# Antibody Fv variants against a Mycobacterium YCII-related domain-containing protein

Target sequence: MSTSAHQSALGVGHEVLYFVFSELAGQEPDAIFARLDDHLKFLSQLSSDGILVMGGPLETAEGANSGNGIYVVRAESLAAAEQIVARDPLHQSGIRIPRVNRWNRKKDWSTLPGPGERPWSS

Starting Fv, numbered sequentially along each chain: VH: QVQLLESGGKLVKPGGSLRLSCAASGFFFDFFGMIWIRQAPGKGLEWISYISDDGSEKIYADSLMGRFTISRDNAKNSLYLQMNSLRTEDTAVYYCARVPEMGYSKDGRLRLINHWGQGTLVTVSS VL: DIVMTQSPLSLPVTPGEPASISCRSSQSLQNDKGKNLLEWYLQKPGQSPQLLIYLNKPSNSGVPDRFSGSGSGTDFTLKISRVEAEDAGVYYCMQSLQLPLTFGGGTKVEIK

Backbone model:
Amino acid sequence: MSTSAHQSALGVGHEVLYFVFSELAGQEPDAIFARLDDHLKFLSQLSSDGILVMGGPLETAEGANSGNGIYVVRAESLAAAEQIVARDPLHQSGIRIPRVNRWNRKKDWSTLPGPGERPWSS
Amino acid sequence: QVQLLESGGKLVKPGGSLRLSCAASGFFFDFFGMIWIRQAPGKGLEWISYISDDGSEKIYADSLMGRFTISRDNAKNSLYLQMNSLRTEDTAVYYCARVPEMGYSKDGRLRLINHWGQGTLVTVSS
Amino acid sequence: DIVMTQSPLSLPVTPGEPASISCRSSQSLQNDKGKNLLEWYLQKPGQSPQLLIYLNKPSNSGVPDRFSGSGSGTDFTLKISRVEAEDAGVYYCMQSLQLPLTFGGGTKVEIK
Repeated sequence: MSTSAHQSALGVGHEVLYFVFSELAGQEPDAIFARLDDHLKFLSQLSSDGILVMGGPLETAEGANSGNGIYVVRAESLAAAEQIVARDPLHQSGIRIPRVNRWNRKKDWSTLPGPGERPWSS
Repeated sequence: QVQLLESGGKLVKPGGSLRLSCAASGFFFDFFGMIWIRQAPGKGLEWISYISDDGSEKIYADSLMGRFTISRDNAKNSLYLQMNSLRTEDTAVYYCARVPEMGYSKDGRLRLINHWGQGTLVTVSS
Repeated sequence: DIVMTQSPLSLPVTPGEPASISCRSSQSLQNDKGKNLLEWYLQKPGQSPQLLIYLNKPSNSGVPDRFSGSGSGTDFTLKISRVEAEDAGVYYCMQSLQLPLTFGGGTKVEIK
């Protein structure tokens, strides 16, 4: 798939990724231990396949692991991203429930385009 | 596939120094806090040091009296323990261990130990 | 420091029989959510310790059903409903409520 197709959907210069907000389904944070190593193996495989971009556990306000996490994946569509995310052992077990959103990542915040340099206005 | 492998244990004289290493593989090392625990021959387990996942927090057992330093290199998936002014009572098998840290404890971090290394023997003897 | 006291020190057991290991803490291990911050580790002969039970739970995923935690506050028990030969080793309780992390003195389970 060409980058032109992704860029024309959201404007030039955007990076389209899929944000996964993976939250406990009402369990206590320790529930993740049942599948934690399987979950990390899954993410490691996504990384090897060039699919996983970033991720990590979320902390509570007190600075401890909340049992929730986020990660970002590459995919052809929201539906494709949802299929990838459904294979997560923490989601398959029902310990966590994912929310997956198309994320229009802006690439450069350091300088605004001048007149005639608007990469997103065509 | 999670693996923690300690190295560097050997015979040293009292007053000497020694650096232990712990090589991690099979998991994202920088997601976990790490600890050192020791076990003197024929004795129980003693926690000696903790380091947070990013290395910003380091905590030591008071019994060490400032003689040991924990550190980590997340780019190399490695944990270290620098031991100085060694004494005969420091003779022990030293384990590195992985902690996922959950929000149940008084300081907001449960330091549950969910994987232990194989151990490396440090003998302090003249 | 929270002092952890285990009993018995040695526990010879006939295969197939139940076993119980006691662990007492010098202060309550219960947090404001009612969780008991107590773990059990098993160190089999010649091996490093391994996590067996966390939060003193009566049931733990990935652990044989014969192992369960019971008790609350300052008095805890690890129960083994039917001891098997592979269960031999030294069992340690540990409190995870606060630093320093402190362990009980260990209970050596021997198969007769």

All structures and outcomes here are computational predictions, not measurements.

## VH L112V

The predicted effect of VH L112V on binding is favorable. In CDR-H3, valine keeps leucine's contact with target F33, while VH F28 gains one with target L40. The shorter side chain may let the surfaces settle together. This variant becomes the incumbent, the best design so far.

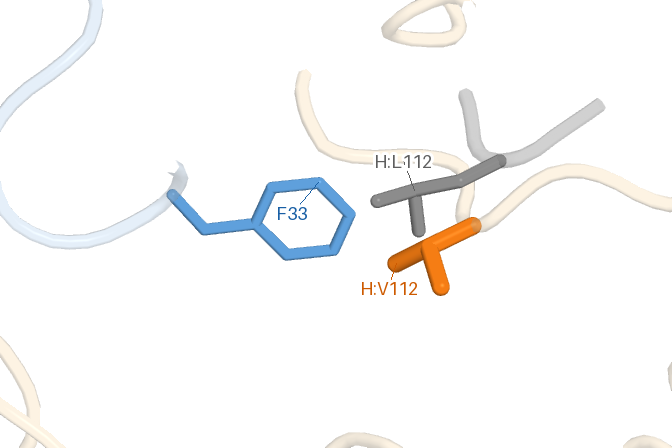
VH L112V beside target F33, with the old side chain gray, the new one orange and target residues blue. Only one of the repeated predictions is pictured each time, with dashes for its possible hydrogen bonds; the text goes by what most predictions agree on, which may be fewer bonds.

## VH F32V

Bottom line on VH F32V: much poorer predicted binding. The CDR-H1 phenylalanine rests against target L36 and L40, whereas the variant has no reliable pose. Valine is probably too short to cover these helical leucines. The incumbent stays.

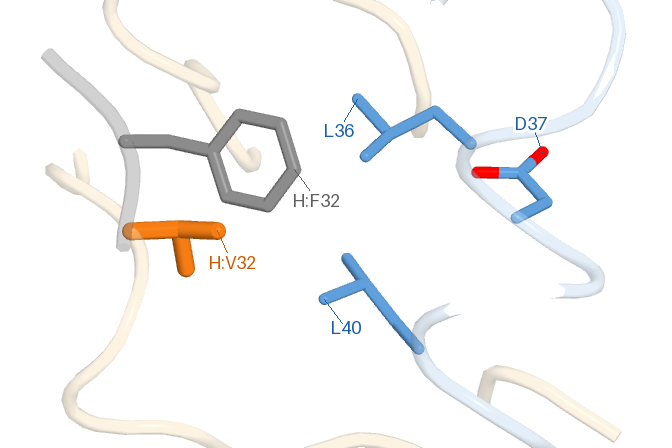
VH F32V with target L36, D37 and L40.

## VH Y104L

Per the model, binding after VH Y104L falls below the incumbent's. The CDR-H3 tyrosine lies against target P29 and D30, and with leucine the model cannot place the Fv confidently. An aromatic ring may suit the proline better in this setting. Tyrosine is retained.

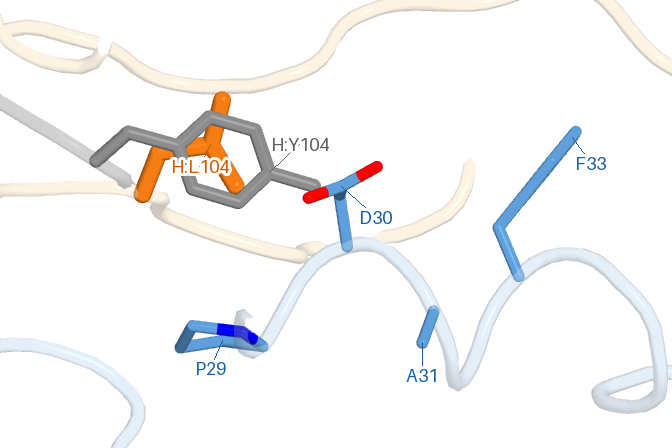
VH Y104L with target P29, D30, A31 and F33.

## VH P100F

For VH P100F, the computed effect on binding is favorable. Proline at this CDR-H3 position touches only target F33, while phenylalanine also reaches I32 and L36. The larger ring likely buries more of this hydrophobic helix face. The swap joins the incumbent.

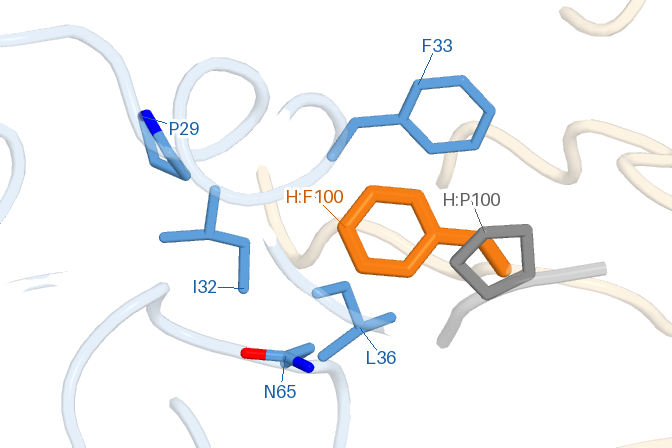
VH P100F with target P29, I32, F33, L36 and N65.

## VL S61F

The bottom line on VL S61F is essentially unchanged predicted binding. The CDR-L2 serine grazes target A34 and R35, and phenylalanine packs against both. VH F100 gains contact with target D30, but VH V112 loses target F33, so the changes may cancel. The swap is not kept.

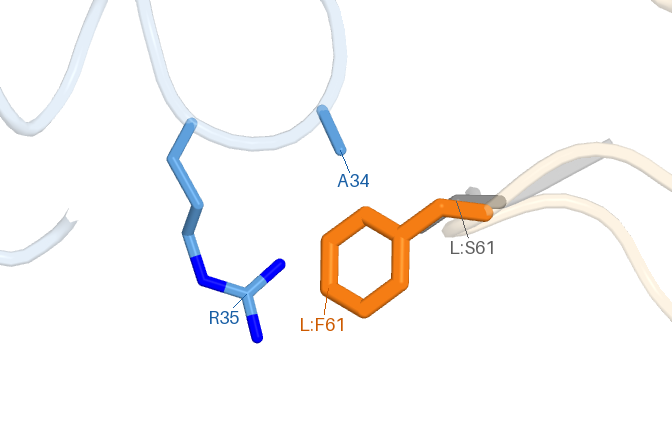
VL S61F with target A34 and R35.

## VL L55E

Modelled binding after VL L55E drops far below the incumbent's. The CDR-L2 leucine sits against target D30, and the variant yields no dependable pose. Glutamate would put a negative charge beside that aspartate, making repulsion a likely cause. Leucine stays.

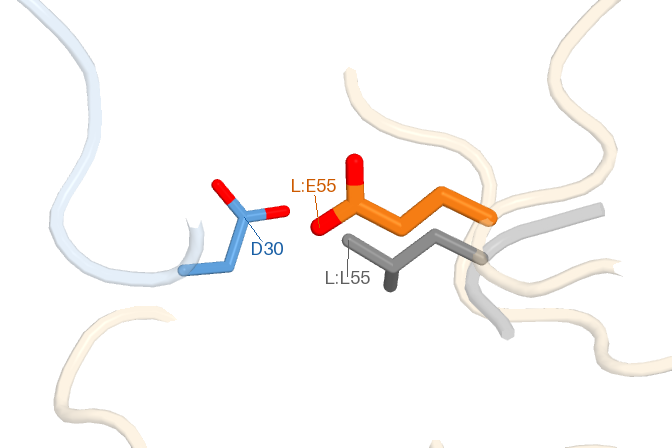
VL L55E with target D30.

## VH E101P/V112N

The predicted effect of VH E101P/V112N is strongly unfavorable. Proline loses glutamate's faint contact with target N65, and asparagine still meets target F33, though as a polar partner for a nonpolar ring. The pose shifts: VH M102 and Y104 lose, respectively, packing and a hydrogen bond with target D30, and VH G103 loses its backbone hydrogen bond to target N65. Either swap could be responsible, and neither is kept.

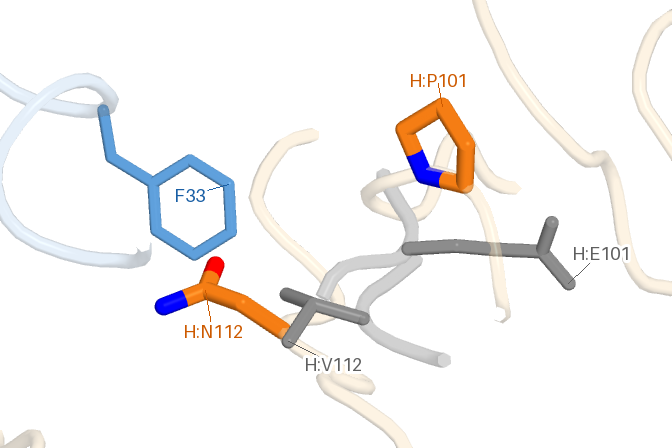
VH E101P/V112N with target F33.

## VH M102P/G103K

Bottom line on VH M102P/G103K: poorer predicted binding. Methionine's packing against target P29 and D30 disappears with proline. Lysine only brushes target E59, and glycine's backbone bond to target N65 is gone. VH Y104 also loses its hydrogen bond to target D30, and VH K106 its contact with target E62. The pair may distort CDR-H3, and the incumbent stands.

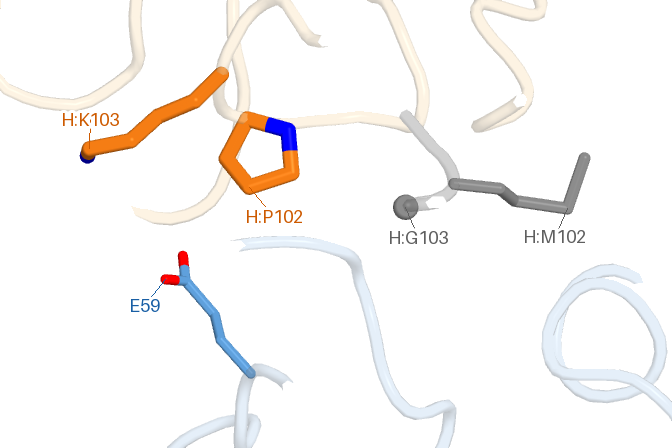
VH M102P/G103K with target E59, the old binder superimposed on the new pose.

## VH R98Y

Per the model, VH R98Y moves binding downward. At the base of CDR-H3, a salt bridge to target D37 becomes a neutral hydrogen bond. VH N114 and H115 also bond to that aspartate, but VH F31, G103 and K106 lose contacts with target L40, N65 and E62, respectively. The added bonds apparently cannot offset these losses and the missing charge. Arginine is retained.

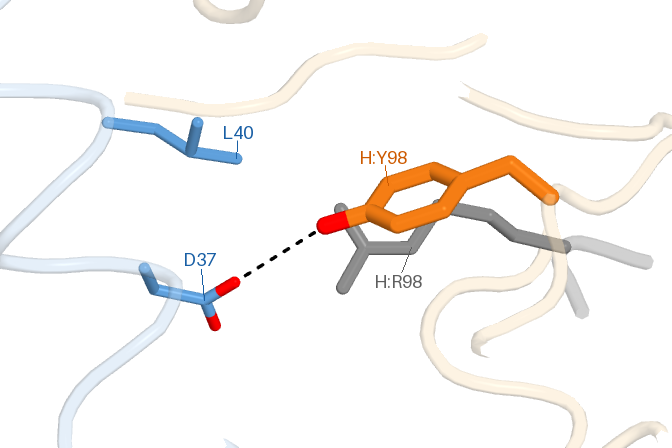
VH R98Y with target D37 and L40.

## VH F100P/G103W and VL K35R/L99W

The computed effect of VH F100P/G103W with VL K35R/L99W is strongly unfavorable. VH P100 keeps target F33 but gives up I32 and L36. VH W103 preserves the backbone bond to target N65 and packs against it and A64. VL R35 still touches target E28 and adds a salt bridge to D30, while VL position 99 makes no lasting contact either way.

Despite further gains at target F33 and R35, target D30 loses its hydrogen bond from VH Y104 and packing from VL Y54. Undoing VH P100F plausibly contributes, but no swap is isolated here. None is kept.

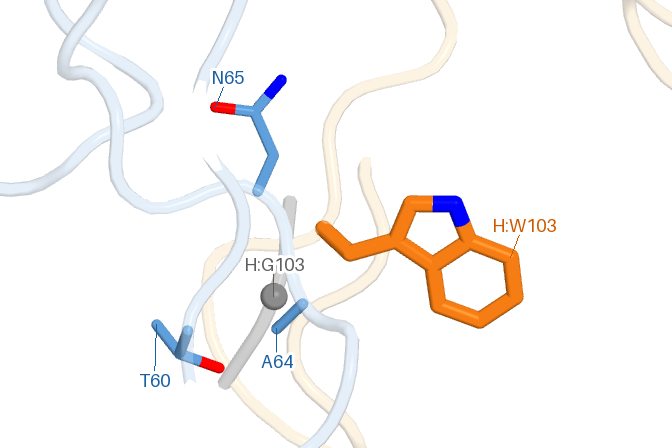
VH G103W with target T60, A64 and N65.

## VH F28V/F31Y

The bottom line on VH F28V/F31Y is improved predicted binding. In CDR-H1, valine keeps target L40 but releases S44, and tyrosine adds target L36 to the existing L40 and P57 contacts. The VH G26 backbone gains a hydrogen bond to target K41. The loop may fit the helix better, though neither swap can be credited alone. Both enter the incumbent.

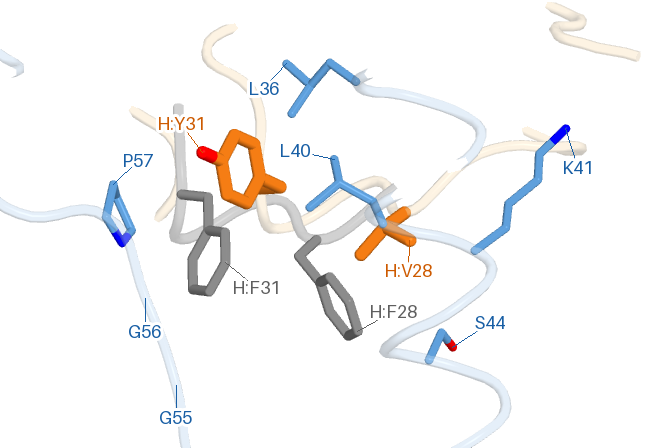
VH F28V/F31Y with target L36, L40, K41, S44, G55, G56 and P57.

## VL K35M/K57S

Modelled binding after VL K35M/K57S falls far below the incumbent's. The lysines, in CDR-L1 and CDR-L2, form salt bridges with target E28 and D30, respectively. Methionine only skims target E28, and serine has no stable contact. Losing positive charge opposite this acidic patch is the likely cost, so both lysines stay.

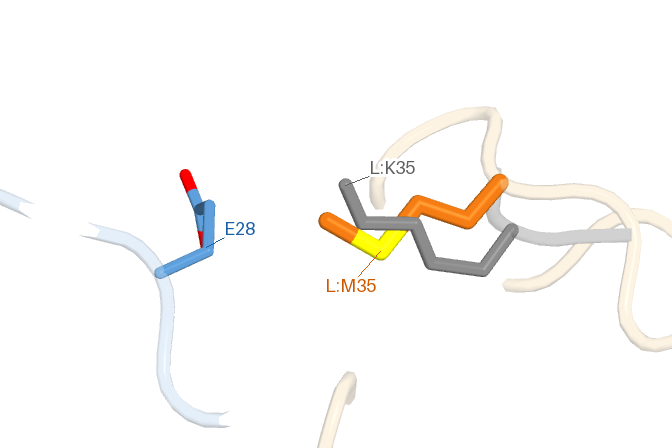
VL K35M with target E28.

## VH D30F/D54G/G103S/G108S

For VH D30F/D54G/G103S/G108S, the predicted effect on binding is favorable. Glycine 103 is by now only loosely touching target A64 and N65, whereas serine packs against A64 and restores the backbone bond to N65. The other swapped positions make no persistent target contact before or after. Serine 103 offers the visible explanation, but indirect effects, such as removing negative charge, remain possible. All four swaps carry forward.

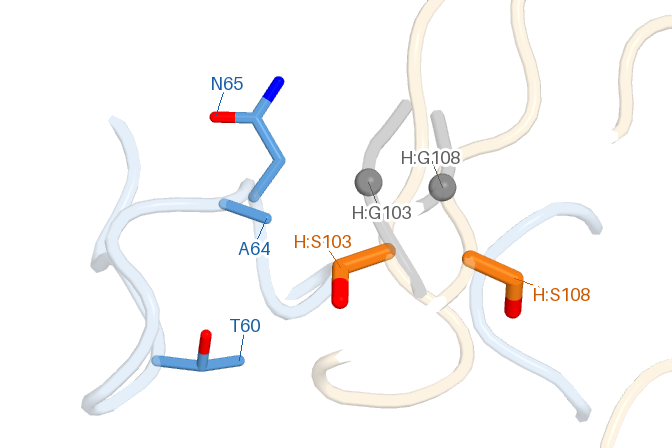
VH G103S/G108S with target T60, A64 and N65.

## VH F100Y/Y104L

Bottom line on VH F100Y/Y104L: predicted binding is about the same. VH Y100 keeps target F33 and L36 and adds a hydrogen bond to D37. VH L104 abandons tyrosine's packing on target P29 and D30 and its bond to D30, merely grazing A64. VH M102 gains target D30, and VH S103 trades packing on target A64 for bonds to the G63 and N65 backbone. These gains may offset the cost seen earlier for VH Y104L alone. The incumbent is unchanged.

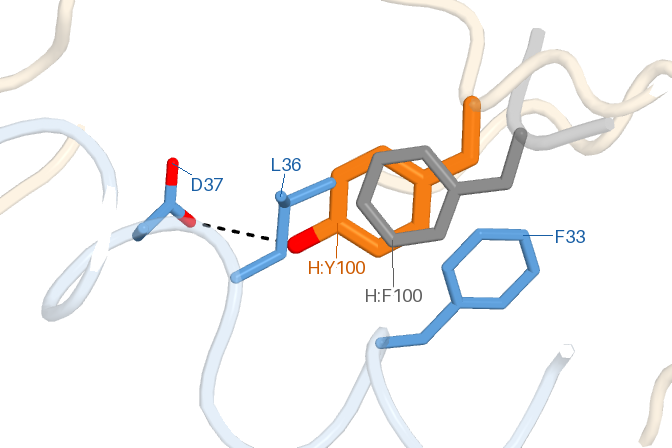
VH F100Y with target F33, L36 and D37.

## Final design and target preferences

The best design carries VH F28V/D30F/F31Y/D54G/P100F/G103S/G108S/L112V and an unchanged VL. It has a confidently modelled interface and far better predicted binding than the start.

Final sequence: VH: QVQLLESGGKLVKPGGSLRLSCAASGFVFFYFGMIWIRQAPGKGLEWISYISDGGSEKIYADSLMGRFTISRDNAKNSLYLQMNSLRTEDTAVYYCARVFEMSYSKDSRLRVINHWGQGTLVTVSS VL: DIVMTQSPLSLPVTPGEPASISCRSSQSLQNDKGKNLLEWYLQKPGQSPQLLIYLNKPSNSGVPDRFSGSGSGTDFTLKISRVEAEDAGVYYCMQSLQLPLTFGGGTKVEIK

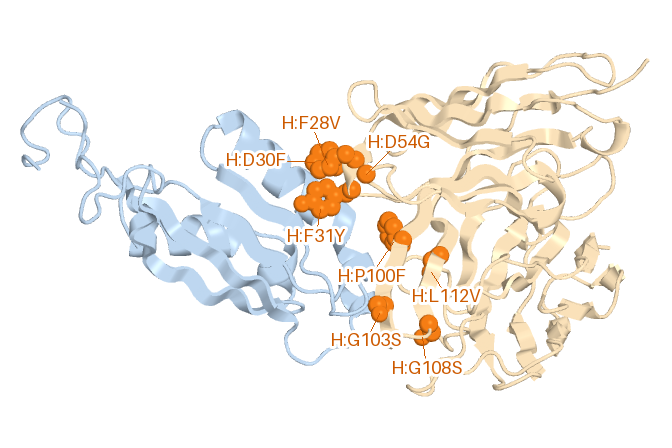
The final complex, with the target pale blue, the binder pale orange and side chains that differ from the start as orange spheres.

The predictions favor hydrophobic coverage of target F33, L36 and L40, with aromatic rings at VH 31, 32 and 100. Valine suffices at VH 28 and 112. VH M102 and Y104 cover target P29, although the tyrosine appears dispensable alongside VH F100Y. A small serine at VH 103 suits the target's A64–N65 loop.

They also favor positive charge opposite the target's acids: VH R98 at D37, VL K35 at E28 and VL K57 at D30, where framework VL Y54 adds a hydrogen bond.

They disfavor removing those charges, placing an acid at VL 55 and shrinking VH F32. Every variant that introduces proline at VH 100, 101 or 102 also fares worse, though always in company with other swaps.